Fitting a nanobody to a sulfur carrier protein

How can a binder grip a site made largely of loops, where oily side chains lie among charged and polar groups? Burying the first is favorable, but burying the others costs them their water. The target here is the sulfur carrier subunit of molybdopterin synthase from Pseudomonadota.

Target sequence: MIKVLFFASLRDKLGVSELAVSIDQLTAISHETSVEVLVKHLSSQNAQWGDILNSDASLLIAINQTMVESNTVIHDGDEVALFPPVTGG

Starting nanobody: EVQLVESGGGVVQPGGSLRLSCAASGFTISDYFMSWVRQAPGKGPEWVSSIDDFTGPTLYADSVKGRFTISRDNSKNTLYLQMNSLRPEDTALYYCAKEDFEQMVIVYSSQGTLVTVSS

Co-folded model of the target and the binder:
Amino acid sequence: MIKVLFFASLRDKLGVSELAVSIDQLTAISHETSVEVLVKHLSSQNAQWGDILNSDASLLIAINQTMVESNTVIHDGDEVALFPPVTGG
Amino acid sequence: EVQLVESGGGVVQPGGSLRLSCAASGFTISDYFMSWVRQAPGKGPEWVSSIDDFTGPTLYADSVKGRFTISRDNSKNTLYLQMNSLRPEDTALYYCAKEDFEQMVIVYSSQGTLVTVSS
């Protein structure tokens, strides 16, 4: 299982702080189980999640508390954290 | 009014240490996802570290992991960044940043505190 964590306003807008995704659910979408594939999977849950997760701004991503790019491969047992992008005030 | 005031920057030799502080007012720091962001001369903003508002894990950019430690003191409403083993590439303006729930972004202040690492 892959543990997905949502932080900051992303958690509040989605209404959940965490969920589990089996790696089999990701391989059904793509042979390469990247963070990009995970986000596509999560976005397909419903229209609201699609709107939040498919915004034009790139989400920040961490695997096991280390920041990564969206093309990074996820392995079974990984913890993937998602949170909003950074902007200047 | 929400304010974030950074301090603790300075000039330091490679391998040295600095502790940055971010005094917050107008909100309670422990209620928010808080971050440090830096901007080197001529570059865009780069996320450095975050601490979650509940009991949260600390998160670090790969370039600083093992060298920097984010923390907070809720009694002083202050966020900290302990920077050890500093390198010339850590030279930047450092900003603290607070989540903006309505816009779904993490917003850094315009002021910052300058860290210069040079021999």

Every structure and every shift in binding below is a computed prediction, unconfirmed by experiment. Numbering runs sequentially along each chain, without an antibody scheme. Mutations are always in the binder, and each trial modifies the running best, which stays in place unless beaten.

What do Phe101His, Val105Phe and Ile106Val do to a starting design with no reliable placement on the target? Predicted affinity falls. The variant cannot be placed reliably either, so no contacts explain why.

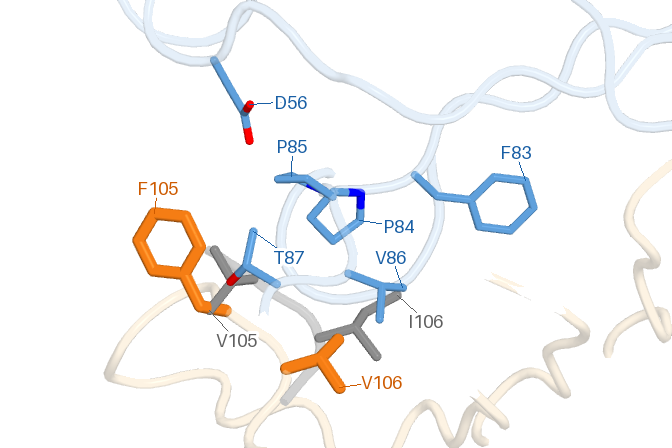
Val105Phe and Ile106Val near target Phe83 to Thr87, with old side chains gray, new ones orange and target residues blue. Here and below, any dashes link polar atoms that lie close in one sampled model; only those that persist from model to model count as bonds in the text.

How do the added charges of Thr58Lys, Leu59Arg and Met104Glu fare? They are predicted to be deleterious, and the binding geometry stays uncertain.

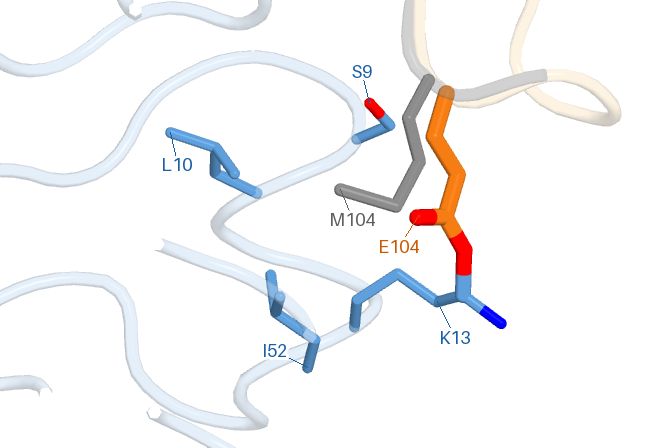
Met104Glu with target Ser9, Leu10, Lys13 and Ile52.

What about Asp100Pro and Tyr108Arg, which restrict the backbone and shift charge in the third binding loop? Predicted affinity drops, with no dependable structure to interpret.

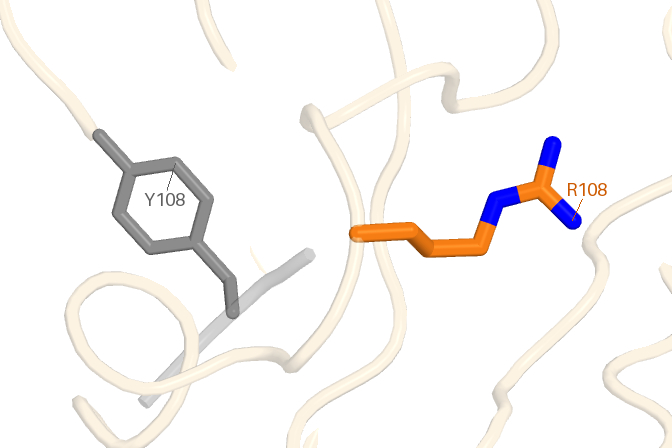
Tyr108Arg, with the old binder laid onto the new pose and no target residue near enough to draw.

What follows from Phe33Leu, Glu99Thr and Met104Trp? The set is predicted to be deleterious, and its contacts remain unknown.

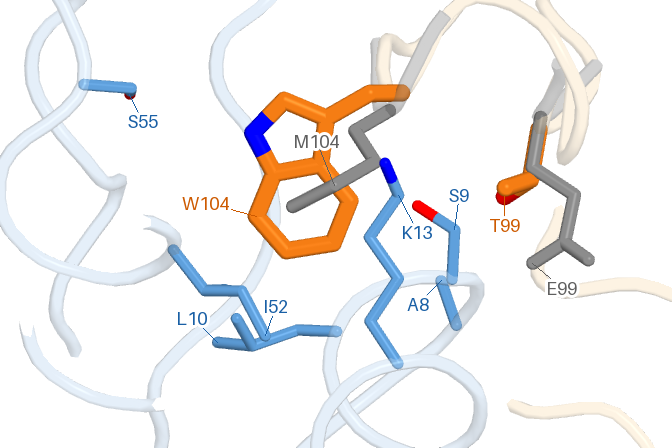
Met104Trp and Glu99Thr with target Ala8, Ser9, Leu10 and Lys13.

How does the second binding loop respond to Phe54Glu and Pro57Ile? Predicted affinity rises sharply, giving a new running best with a well-defined pose. Glu54 lies against target Arg11 and forms a salt bridge with it, despite the like charge of target Asp12 nearby. Ile57 rests on target Phe7 and Gln65. Charge pairing and hydrophobic burial plausibly anchor the loop, though their shares cannot be separated.

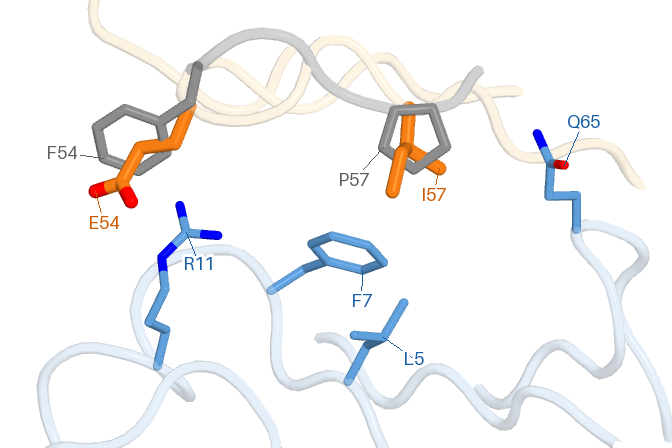
Pro57Ile and Phe54Glu with target Leu5, Phe7, Arg11 and Gln65.

Binder Val105 touches target Thr87, while binder Ile106 contacts target Pro84 and Val86 and makes backbone hydrogen bonds with Pro85 and Thr87. What do Val105Ile and Ile106Leu bring? The pair is predicted to be deleterious. All those interactions survive and Leu106 adds packing against target Pro85, so the contacts do not explain the loss.

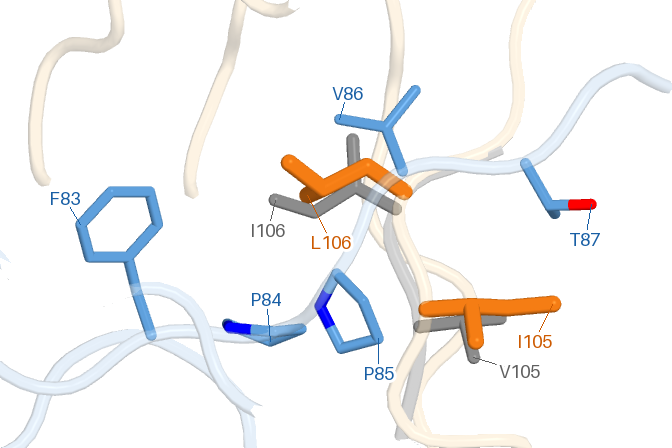
Ile106Leu and Val105Ile along target Phe83 to Thr87.

Binder Leu59 sits against target Phe7, Gln65 and Phe83, and binder Met104 against target Leu10, Lys13 and Ile52. How do Leu59Arg and Met104Phe fare? Predicted affinity falls steeply, and the pose becomes unreliable. Burying a charge beside two target phenylalanines is a plausible cause, but this trial isolates neither mutation.

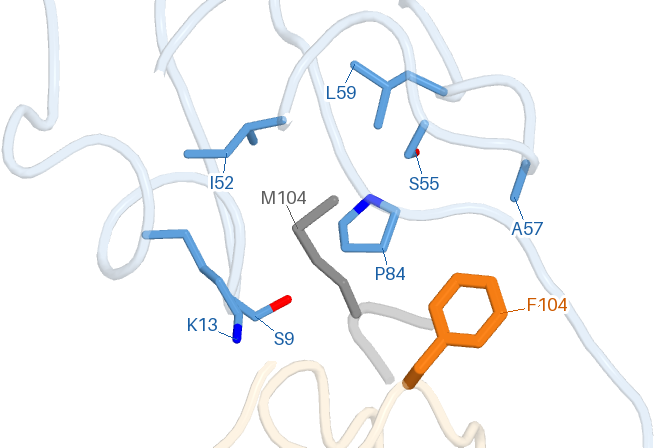
Met104Phe, overlaid on the earlier pose, with target Lys13, Ile52, Leu59 and Pro84.

Binder Asp52 touches target Phe7 and forms a salt bridge with Arg11, while binder positions 105 and 106 line target Pro84 to Thr87. What comes of Asp52Ile, Val105Ile and Ile106Tyr? They are predicted to be strongly deleterious, leaving no trustworthy placement. Isoleucine cannot keep the salt bridge, and tyrosine may crowd the paired backbones.

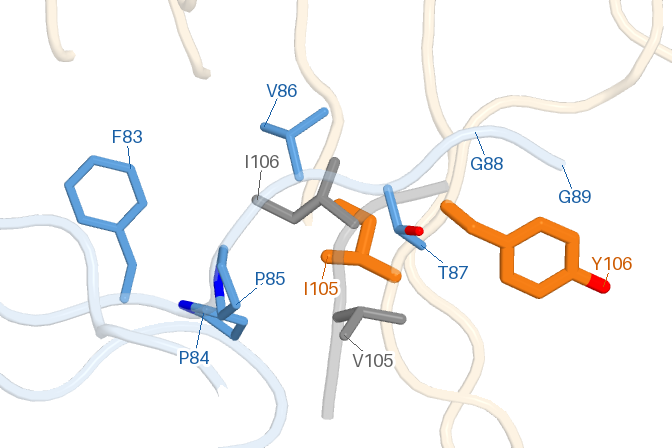
Ile106Tyr and Val105Ile, overlaid on the earlier pose, along target Phe83 to Gly89.

What happens with Ile57Thr and Asp100Ala, where the isoleucine covers target Phe7 and Gln65 and the aspartate only grazes target Ser9? Predicted affinity falls greatly. Thr57 keeps Phe7 but loses Gln65, binder Thr58 loses its backbone hydrogen bond to that glutamine, and Ala100 makes no lasting contact. Elsewhere, binder Lys65 gains hydrogen bonds to the backbone of target Asn64 and Gln65, and binder Phe101 reaches target Lys13. These gains apparently fail to offset a looser fit around the smaller, more polar threonine, though Ala100 may also matter.

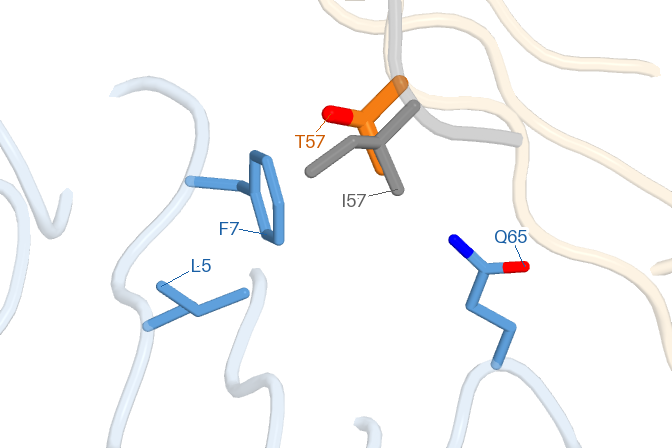
Ile57Thr with target Leu5, Phe7 and Gln65.

Binder Asp53 pairs with target Arg11, and binder Phe101 and Val105 touch target Ser9 and Thr87, respectively. What do Asp53Glu, Phe101Lys and Val105Ile do? They are predicted to be beneficial and join the running best. Each new residue keeps the same partner. Binder Asp52 gains a hydrogen bond to the backbone of target Ala8, binder Glu99 touches and hydrogen bonds to target Ser9, and binder Glu54 is no longer close to target Asp12. The benefit may come from this settling of neighbors.

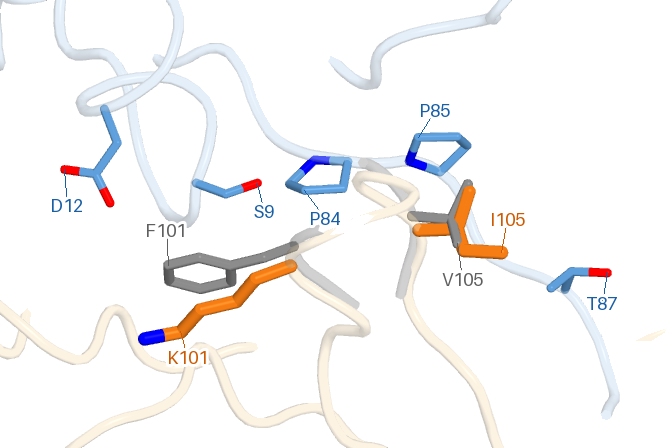
Val105Ile and Phe101Lys with target Ser9, Asp12 and Thr87.

Binder Asp31 has no stable partner, binder Met104 touches target Leu10, Lys13 and Pro84, and binder Ile106 lines target Pro84 to Thr87. How do Asp31Glu, Met104Phe and Ile106Leu compare? Predicted affinity rises, and all three are carried forward. Phe104 keeps the methionine's partners and adds target Leu59, Phe83 and Pro85. Binder Lys101 gains backbone hydrogen bonds to target Ser9 and Lys13, while binder Trp47 leaves target Val86. Since Glu31 and Leu106 gain no partners, the ring filling a hydrophobic hollow is the likeliest reason. That also points to Arg59 as the trouble when Phe104 first appears.

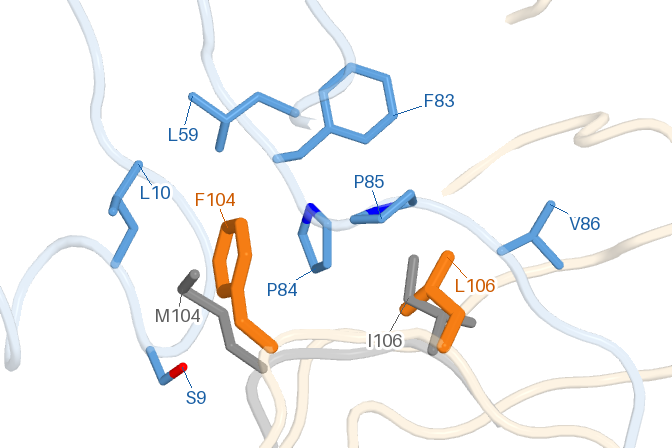
Met104Phe and Ile106Leu with target Leu10, Leu59 and Phe83 to Val86.

Binder Asp52 now engages target Phe7, Ala8 and Arg11, binder Leu59 covers target Phe7, Gln65 and Phe83, and binder Lys101 holds target Ser9 and Lys13. What do Asp52Ser, Leu59Asn and Lys101Asp yield? The result is a large predicted loss, with no dependable pose. Removing a salt bridge and putting an amide against aromatic rings could each contribute.

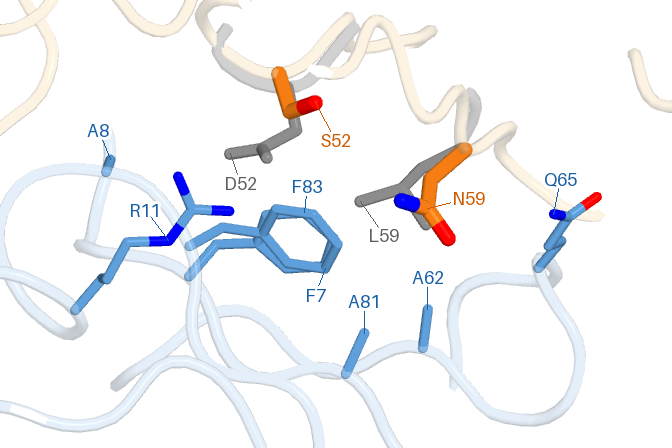
Leu59Asn and Asp52Ser with target Phe7, Arg11, Gln65 and Phe83.

What if Glu53Asp, Phe104Met and Leu106Ile restore the original residues facing target Arg11, the hollow and the Pro84 to Thr87 stretch? Predicted affinity drops sharply. Asp53 keeps the salt bridge, but Met104 reaches only target Leu10, Lys13 and Ile52, and Ile106 loses its packing against target Pro85. Binder Phe33 and Glu99 leave target Pro84, and binder Lys101 loses its hydrogen bond to target Ser9, although binder Trp47 regains target Val86. The thinner packing supports a role for Phe104 without isolating it.

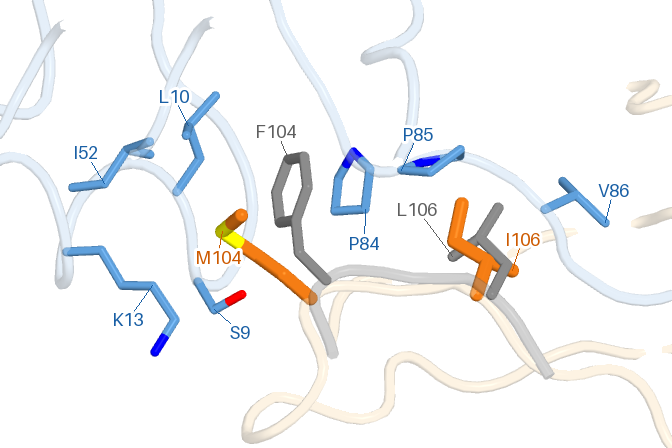
Phe104Met and Leu106Ile with target Leu10, Lys13, Ile52 and Pro84 to Val86.

How do Asp52Glu and Phe104His fare, lengthening the acid beside target Arg11 and exchanging the ring in the hollow? They are predicted to be strongly deleterious. Glu52 keeps target Phe7 and Arg11 but loses the bond to Ala8. His104 touches and hydrogen bonds to target Ser9 and Lys13, abandoning the hydrophobic partners. Binder Phe33 and Glu99 lose target Pro84, and binder Thr58 loses a hydrogen bond to target Gln65. The new polar bonds probably cannot repay the lost burial.

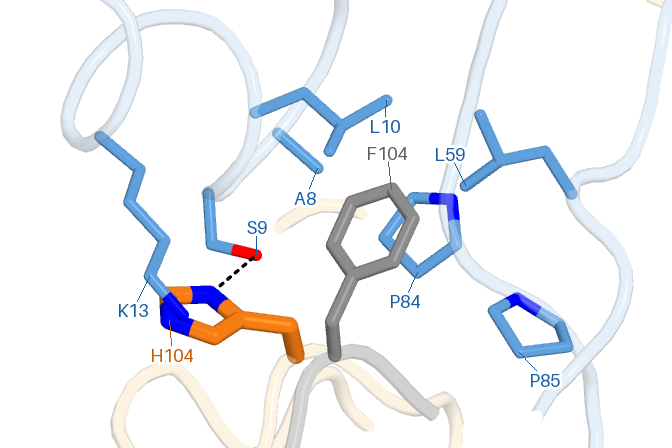
Phe104His with target Ser9, Leu10, Lys13 and Pro84.

Binder Phe33 nestles against target Phe7, Ala8, Phe83 and Pro84, and binder Val107 brushes target Thr87. Binder Tyr108 lies along target Val86 to Gly88, pairing backbones with Gly89. What follows from Phe33Met, Val107Tyr and Tyr108Gln? Predicted affinity falls greatly and the placement becomes uncertain, perhaps because two well-packed rings go at once.

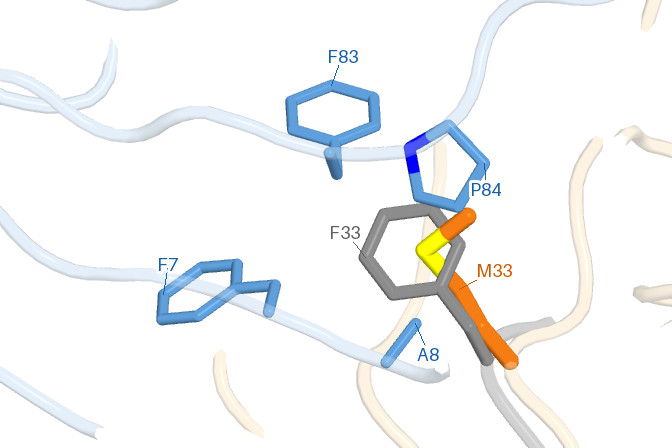
Phe33Met with target Phe7, Ala8, Phe83 and Pro84.

What about Phe33Glu and Phe104Trp, replacing two rings that both touch target Phe83 and Pro84? The pair is predicted to be highly deleterious, and no reliable pose remains. Glutamate may bury an unpaired charge, and tryptophan may overfill the hollow.

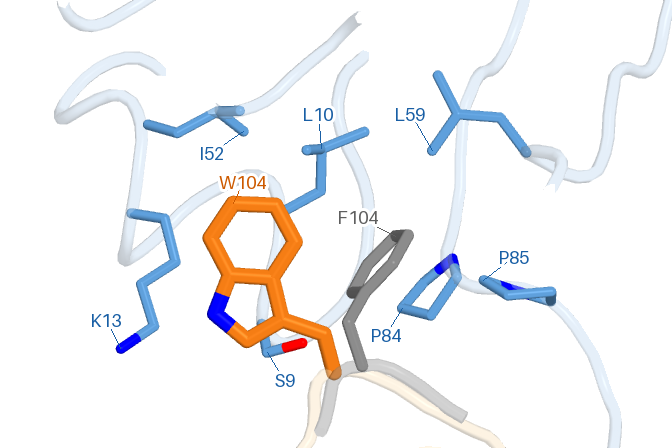
Phe104Trp with target Leu10, Lys13, Leu59 and Pro84.

The best design overall carries Asp31Glu, Asp53Glu, Phe54Glu, Pro57Ile, Phe101Lys, Met104Phe, Val105Ile and Ile106Leu. Its interface is confidently modelled, and its predicted binding is far better than the start's.

Final sequence: EVQLVESGGGVVQPGGSLRLSCAASGFTISEYFMSWVRQAPGKGPEWVSSIDEETGITLYADSVKGRFTISRDNSKNTLYLQMNSLRPEDTALYYCAKEDKEQFILVYSSQGTLVTVSS

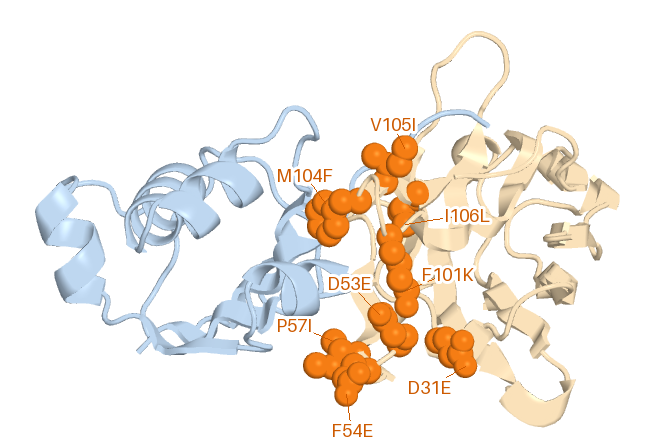
The final complex, with the target pale blue, the binder pale orange and side chains that differ from the start as orange spheres.

For this target, the predictions favor a hydrophobic center: binder Phe33, Ile57 and Leu59 over the patch formed by target Phe7 and Phe83, and binder Phe104 among target Leu10, Leu59 and Phe83 to Pro85. Beside it they favor acids at binder positions 52 to 54 around target Arg11, with the short aspartate at 52. Backbone pairing secures the edges, joining binder Tyr60 to target Gln65 and Met67, and binder Leu106 and Tyr108 to the target's tail. Though always tested alongside other mutations, the choices to avoid appear to be polar residues at binder positions 57, 59 or 104, loss of the rings at 33 or 108, loss of the charge at 52, and oversized rings at 104 or 106.